Antibody Fv variants against a bacterial anti-sigma factor antagonist

Target, a bacterial anti-sigma factor antagonist: MEIVTKKEKGAVVVLLNGKLDAGSSPELEKEIDKIAAEGEKHLILDLAQLSYISSAGLRVILAGSKKLKNKQGSLYVSALGSMVREVFEVSGFSSIIPIFPSSDEALKKIG

Starting Fv, numbered sequentially along each chain: VH: DVQLKQSGPGLVQPSQSLSITCTVSGFSLTDYQVHWVRQSPGKGLEWLGVIAGSGKTRYNAAFISRLTISKDNSKSQVFFKMNSLQANDTGIYYCGRGDLFFTIDYWGQGTSVTVSS VL: DIQMTQTTSSLSASLGDRVTISCRASQDVGKEVNWYQQKPDGTVKLLIYYASKLASGVPSRFSGSGSGTDYSLTISNLEQEDIATYFCQQSDQLLWTFGGGTKLEIK

All structures were generated by a model, and the effects on binding were predicted by scoring them, not measured.

Variant 1. VH K56→N replaced a CDR-H2 lysine that only grazed target E89. The edit was predicted to impair binding, and the starting design remained the reference. The asparagine made a hydrogen bond to target E89, but VH R58 lost its salt bridge with target E86. A long, positive side chain probably suited this acidic patch better than a short, neutral one.

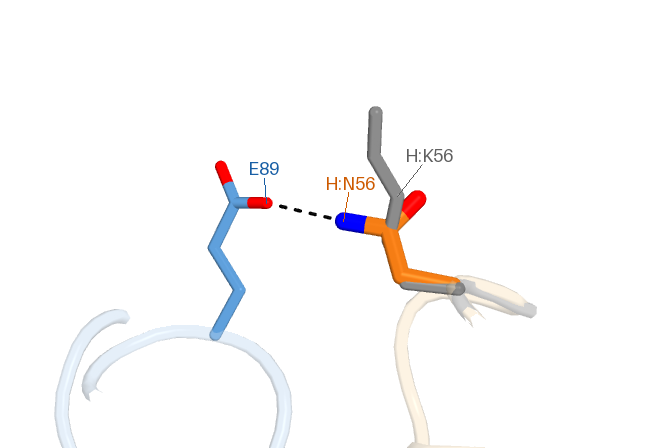
VH K56→N beside target E89, with the old side chain in gray, the new one in orange and the target in blue. Only one of the repeated predictions is pictured each time, with dashes for its possible hydrogen bonds; some don't hold up in repeat predictions, and the text doesn't count them.

Variant 2. VL S91→N changed a CDR-L3 residue whose backbone formed a hydrogen bond with target S55. This variant was expected to be a stronger binder and became the reference. The asparagine made the same backbone bond, so the contacts did not explain the gain.

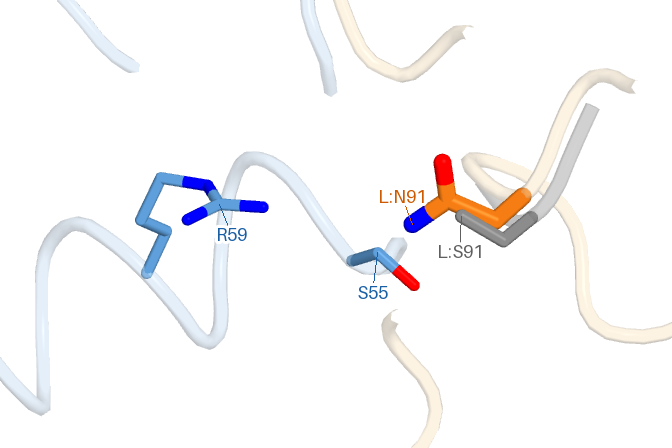
VL S91→N with target S55 and R59.

Variant 3. VH F102→L exchanged a CDR-H3 ring that, in the current reference, just brushed target S55. The result was inferior by the score and was dropped. The leucine lay against target V90 and S91, and VL E32 gained a hydrogen bond to the backbone of target A56. However, one bond was lost between VH Q33 and target S91, and another between VL D92 and target S55. The smaller side chain may have let the interface settle less favorably.

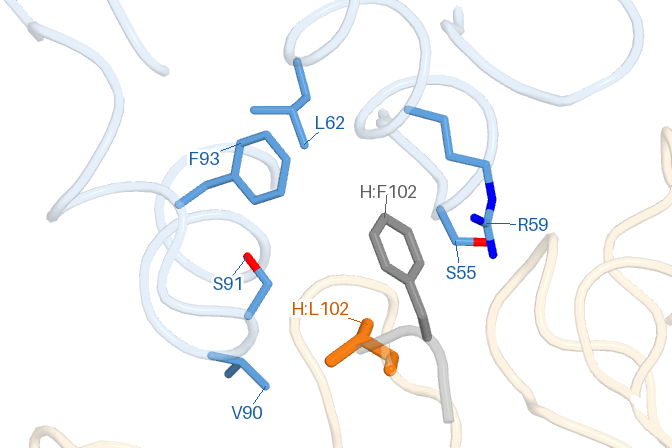
VH F102→L among target S55, R59, L62, V90, S91 and F93.

Variant 4. VL L94→P altered a CDR-L3 leucine in marginal contact with target Y52. It was predicted to improve binding greatly and was carried forward. The proline had no persistent contact with the target, which suggested an indirect effect. Its ring restricts the backbone and may have held the neighboring loop residues in a useful shape.

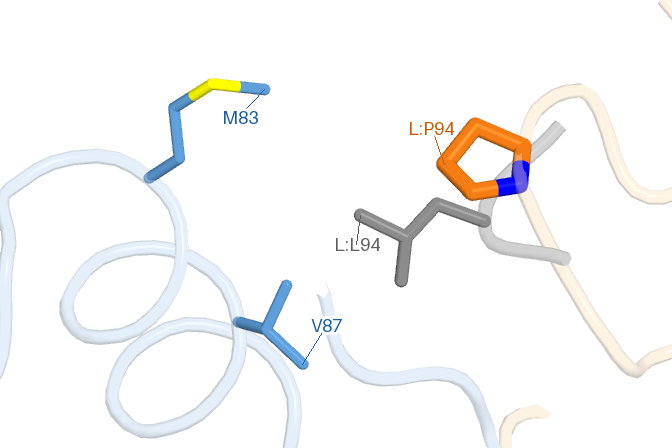
VL L94→P with target M83 and V87.

Variant 5. VL V29→I enlarged a CDR-L1 residue that scarcely reached target A22. The edit was predicted to be neutral and was not kept. Isoleucine made the same faint contact, so the position was probably too peripheral for an extra carbon to matter.

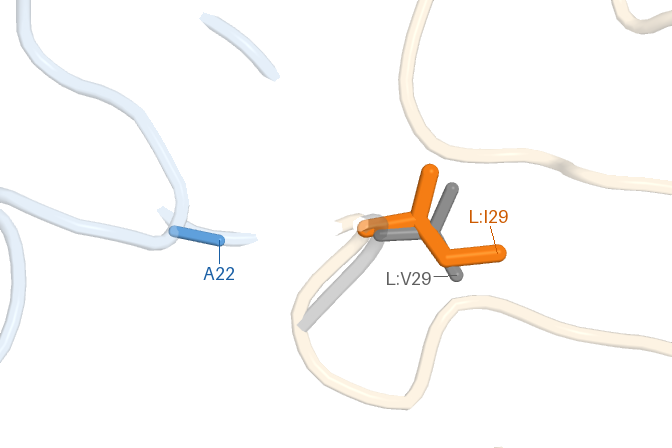
VL V29→I near target A22.

Variant 6. VH F102→V removed the ring that by now rested on target V90 and S91. A much weaker binder was expected, and phenylalanine stayed. Valine made no lasting target contact. VH F101 lost its packing against target F93 and traded its backbone hydrogen bond to target S55 for a packing contact. New bonds from VH Q33 to the target V90 backbone and from VH K56 to target E89 did not compensate. Valine was probably too short to fill the site and support the adjacent ring.

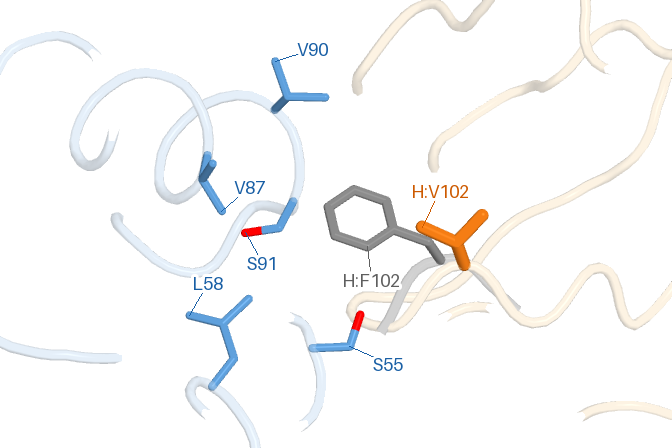
VH F102→V with target S55, L58, V87, V90 and S91.

Variant 7. VH K56→R swapped the lysine, then lying against target E86, for the other long basic residue. By the score it was neither superior nor inferior, and the reference stood. Arginine kept the packing and formed salt bridges with target E86 and E89, while VH Q33 gained a hydrogen bond to the target V90 backbone. The new ion pairs may have done little more than repay the cost of displacing water.

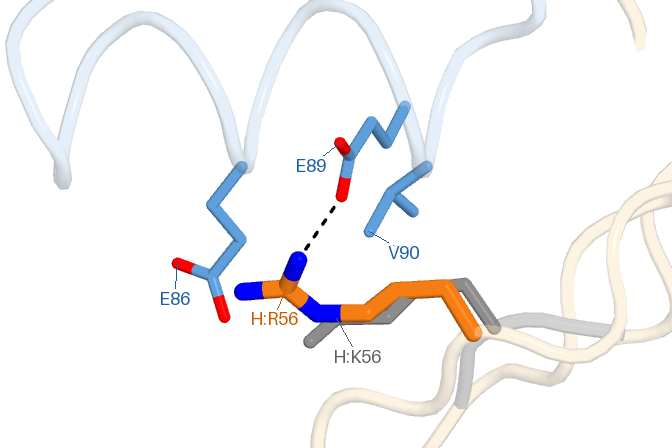
VH K56→R with target E86, E89 and V90.

Variant 8. VH A52→G/VH K56→R/VL D92→E edited both chains. The alanine had packed against target V90 and the lysine against target E86, while the aspartate had hydrogen-bonded to target S54, S55 and A56. The combination was predicted to be beneficial, and all three edits entered the reference. The glycine hardly met target V90, but VH V50 now packed there, VH S54 bonded to the target E89 backbone, and VH Q33 leaned on target S91. The arginine bridged target E86 and E89 and also reached target V90, which VH F102 left. The glutamate retained bonds to target S54, S55 and A56 and extended to the backbone of target A22. As arginine alone had made no difference, the gain probably involved a closer fit around the glycine, the glutamate's longer reach, or the edits acting together.

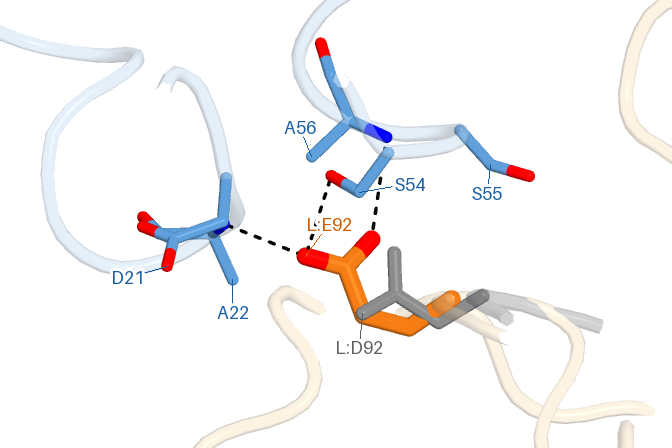
VL D92→E with target D21, A22, S54, S55 and A56.

Variant 9. VH F102→R put a charge where the ring sat against target V87 and S91. This was predicted to be strongly deleterious and was discarded. Arginine only skimmed target S55, L58, V87 and S91, although VH Q33 gained packing on target V90. The largely nonpolar site likely gave the charge no partner to make up for the missing ring.

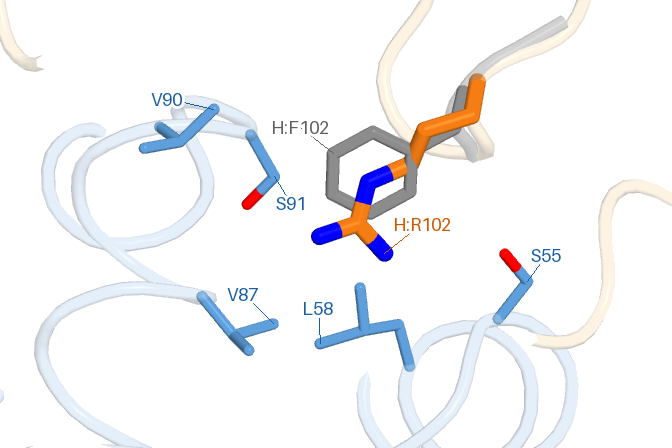
VH F102→R among target S55, L58, V87, V90 and S91.

Variant 10. VL Y50→K replaced a CDR-L2 tyrosine that lay along target R59. It was expected neither to help nor to hurt, and tyrosine was retained. Lysine still packed against target R59, despite bringing two positive charges together. VL E32, which paired with the same arginine, may have softened the repulsion.

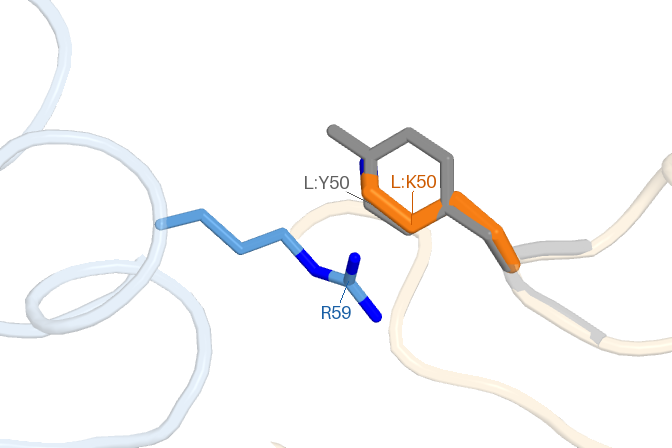
VL Y50→K beside target R59.

Variant 11. VH G52→F/VH R58→E/VL Q93→V changed a glycine in slight contact with target V90, an arginine salt-bridged to target E86 and a glutamine resting on target Y52. The variant was far inferior by the score, and none of its edits was kept. Phenylalanine packed against target V90 and valine against target Y52, while the glutamate sat close to the likewise negative target E86. VH Q33 lost its hold on target S91, as did VH V50 on target V90. Charge repulsion and crowding were both plausible causes, but the edits could not be separated here.

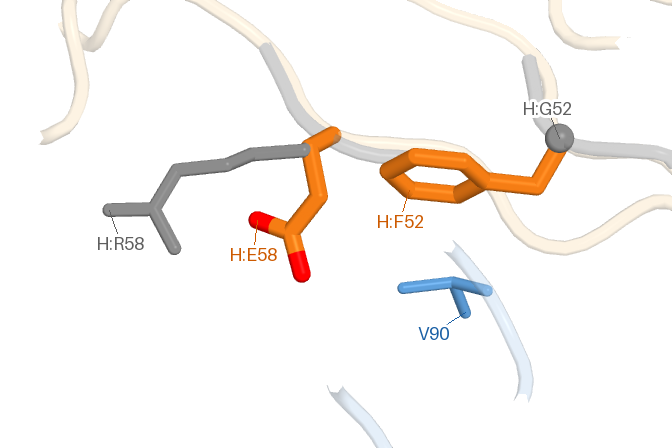
VH R58→E/VH G52→F near target V90, with the old binder laid onto the new pose.

Variant 12. VH G52→I added a branched side chain where glycine had only just reached target V90. The edit was expected to hurt, so glycine stayed. Isoleucine packed against target E89 and V90, and VH Q33 and VH F102 also gained contacts with target V90. Yet the contacts that VH Q33, VH V50 and VH S54 had acquired in variant 8 all disappeared. Bulk at this position probably kept CDR-H2 from seating closely.

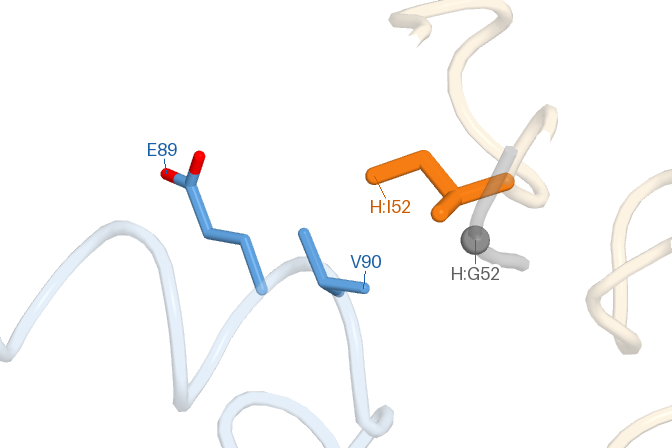
VH G52→I with target E89 and V90.

Variant 13. VL Q93→L made the residue lying against target Y52 nonpolar. A weaker binder was expected, and the reference was unchanged. Leucine touched both target Y52 and S54, but VH Q33 no longer packed against target S91. The local contacts gave no clear reason for the decline, though a small shift across the interface may have contributed.

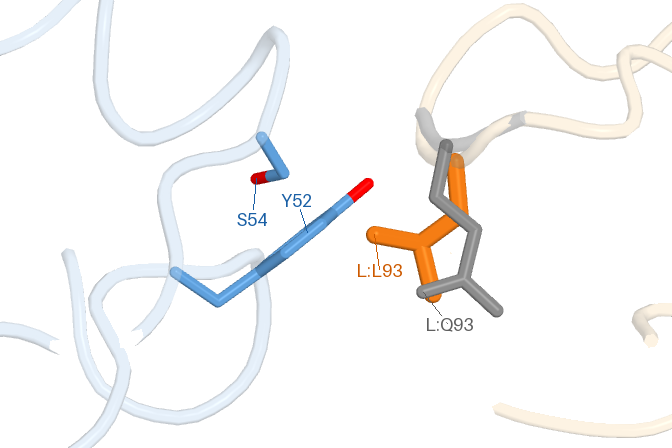
VL Q93→L with target Y52 and S54.

Variant 14. VH R56→K restored the original lysine in place of an arginine that packed against target E86, E89 and V90 and salt-bridged both glutamates. The reversal was predicted to be neutral, and arginine remained. Lysine kept the packing without the salt bridges, which suggested, as in variant 7, that those bridges added little.

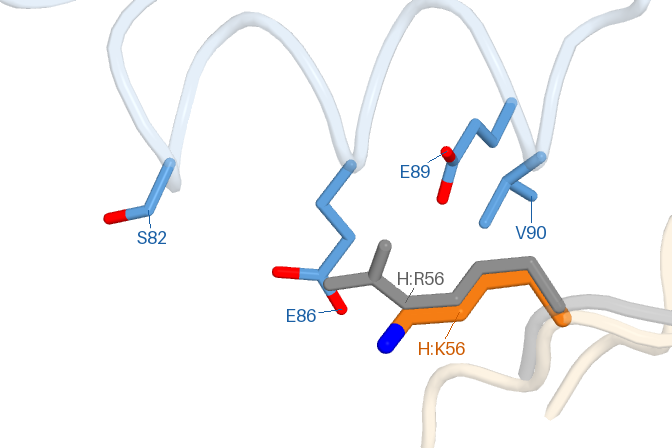
VH R56→K with target S82, E86, E89 and V90.

Variant 15. VH V50→W enlarged a CDR-H2 residue in contact with target V90. It was predicted to be deleterious and was not adopted. Tryptophan still met target V90, but VH Q33 lost its hydrogen bond and packing with target S91, and VH S54 lost its bond to the target E89 backbone. The large ring likely held these neighbors away from the target helix.

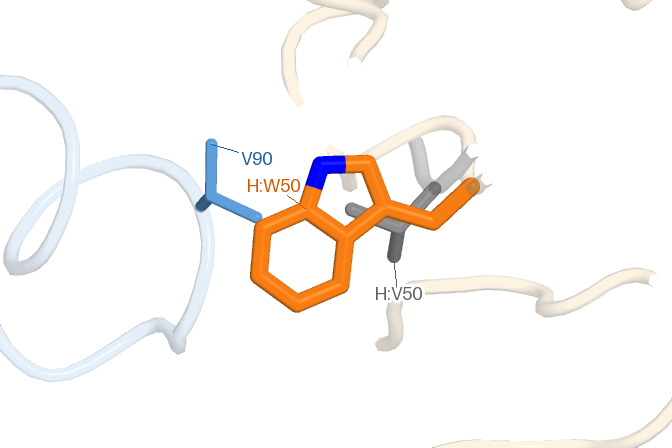
VH V50→W beside target V90.

Variant 16. VL E32→Y/VL Y50→D/VL E92→H changed all three VL loops. VL E32 had packed against target S55, A56 and R59 and salt-bridged that arginine, which VL Y50 also touched. VL E92 had hydrogen-bonded to target A22, S54, S55 and A56. Together the edits were predicted to impair binding severely, and they were dropped. The tyrosine packed against target A56 and R59, and the aspartate took over the salt bridge. The histidine kept most of the glutamate's contacts and reached target D21, but lacked the bond to target A56. VL Q93 gained a hydrogen bond to target Y52, while VH F101 lost its backbone bond to target S55. Disruption around target S55 and A56 was a likely cause, though no single edit could be blamed.

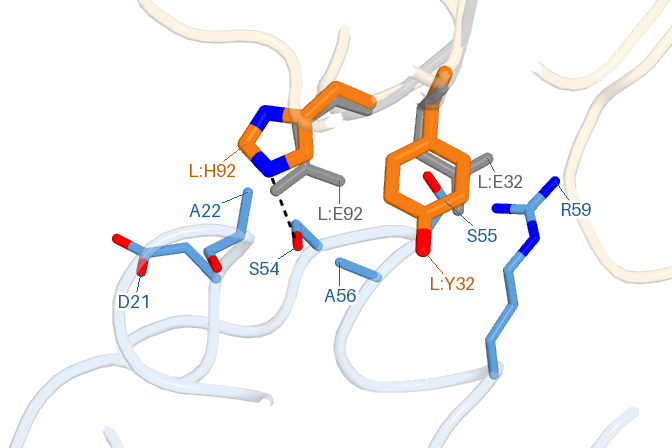
VL E92→H/VL E32→Y with target D21, A22, S54, S55, A56 and R59.

Variant 17. VH R58→Y replaced the CDR-H2 arginine that formed a salt bridge with target E86. Predicted binding was about the same, and the edit was not taken up. Tyrosine packed against target E86 instead, so a positive charge here appeared dispensable when another contact took its place.

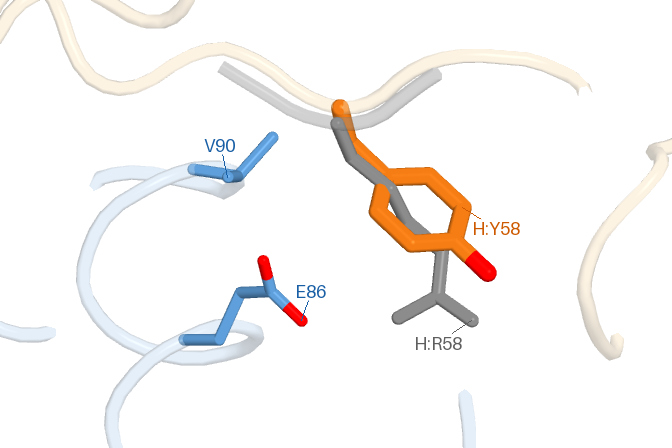
VH R58→Y with target E86 and V90.

The best design overall was variant 8, which carried VH A52→G/VH K56→R/VL S91→N/VL D92→E/VL L94→P. It was expected to be a much stronger binder than the starting Fv, and its interface was modelled with confidence.

Final Fv: VH: DVQLKQSGPGLVQPSQSLSITCTVSGFSLTDYQVHWVRQSPGKGLEWLGVIGGSGRTRYNAAFISRLTISKDNSKSQVFFKMNSLQANDTGIYYCGRGDLFFTIDYWGQGTSVTVSS VL: DIQMTQTTSSLSASLGDRVTISCRASQDVGKEVNWYQQKPDGTVKLLIYYASKLASGVPSRFSGSGSGTDYSLTISNLEQEDIATYFCQQNEQPLWTFGGGTKLEIK

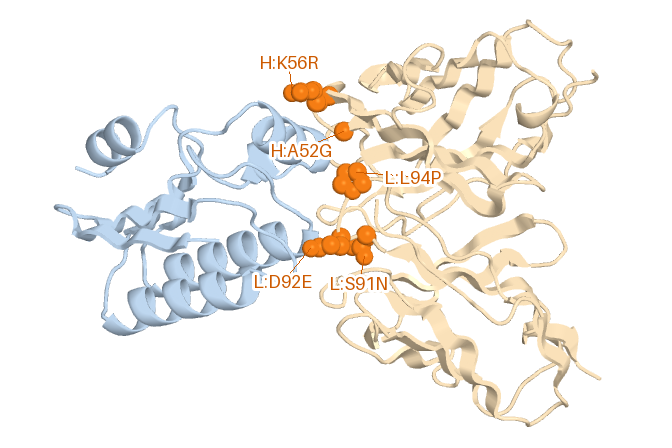
The whole final complex, with the target in pale blue, the binder in pale orange and the side chains that differ from the start as orange spheres.

Taken together, the predictions favored a hydrophobic CDR-H3 flanked by polar contacts. VH L100 covered target G92, F93 and I96, and VH F101 covered target L58, R59, L62 and F93, although neither position was varied. VH F102, against target V87 and S91, did best as an aromatic ring: leucine was worse, and valine and arginine were much worse.

Along target E86, E89 and V90, the predictions favored small residues at VH positions 50 and 52, apparently leaving room for VH Q33 and VH S54 to bond to the target backbone. VH position 56 did equally well with lysine or arginine, and VH position 58 accepted arginine or tyrosine.

In VL, the favored residues were asparagine at 91, glutamine at 93 and especially proline at 94, which needed no steady target contact of its own. The best design also had glutamate at VL position 92, bonding to target A22 and S54 through A56, and at VL position 32, pairing with target R59, though neither was tested alone. VL positions 29 and 50 each tolerated the one edit tried there in isolation.

The predictions argued against shrinking or charging VH F102, adding bulk at VH positions 50 or 52, and placing a short neutral residue at VH position 56 or leucine at VL position 93. With less certainty, since the evidence came from combined edits, they also disfavored an acid facing target E86 and the removal of the two VL glutamates.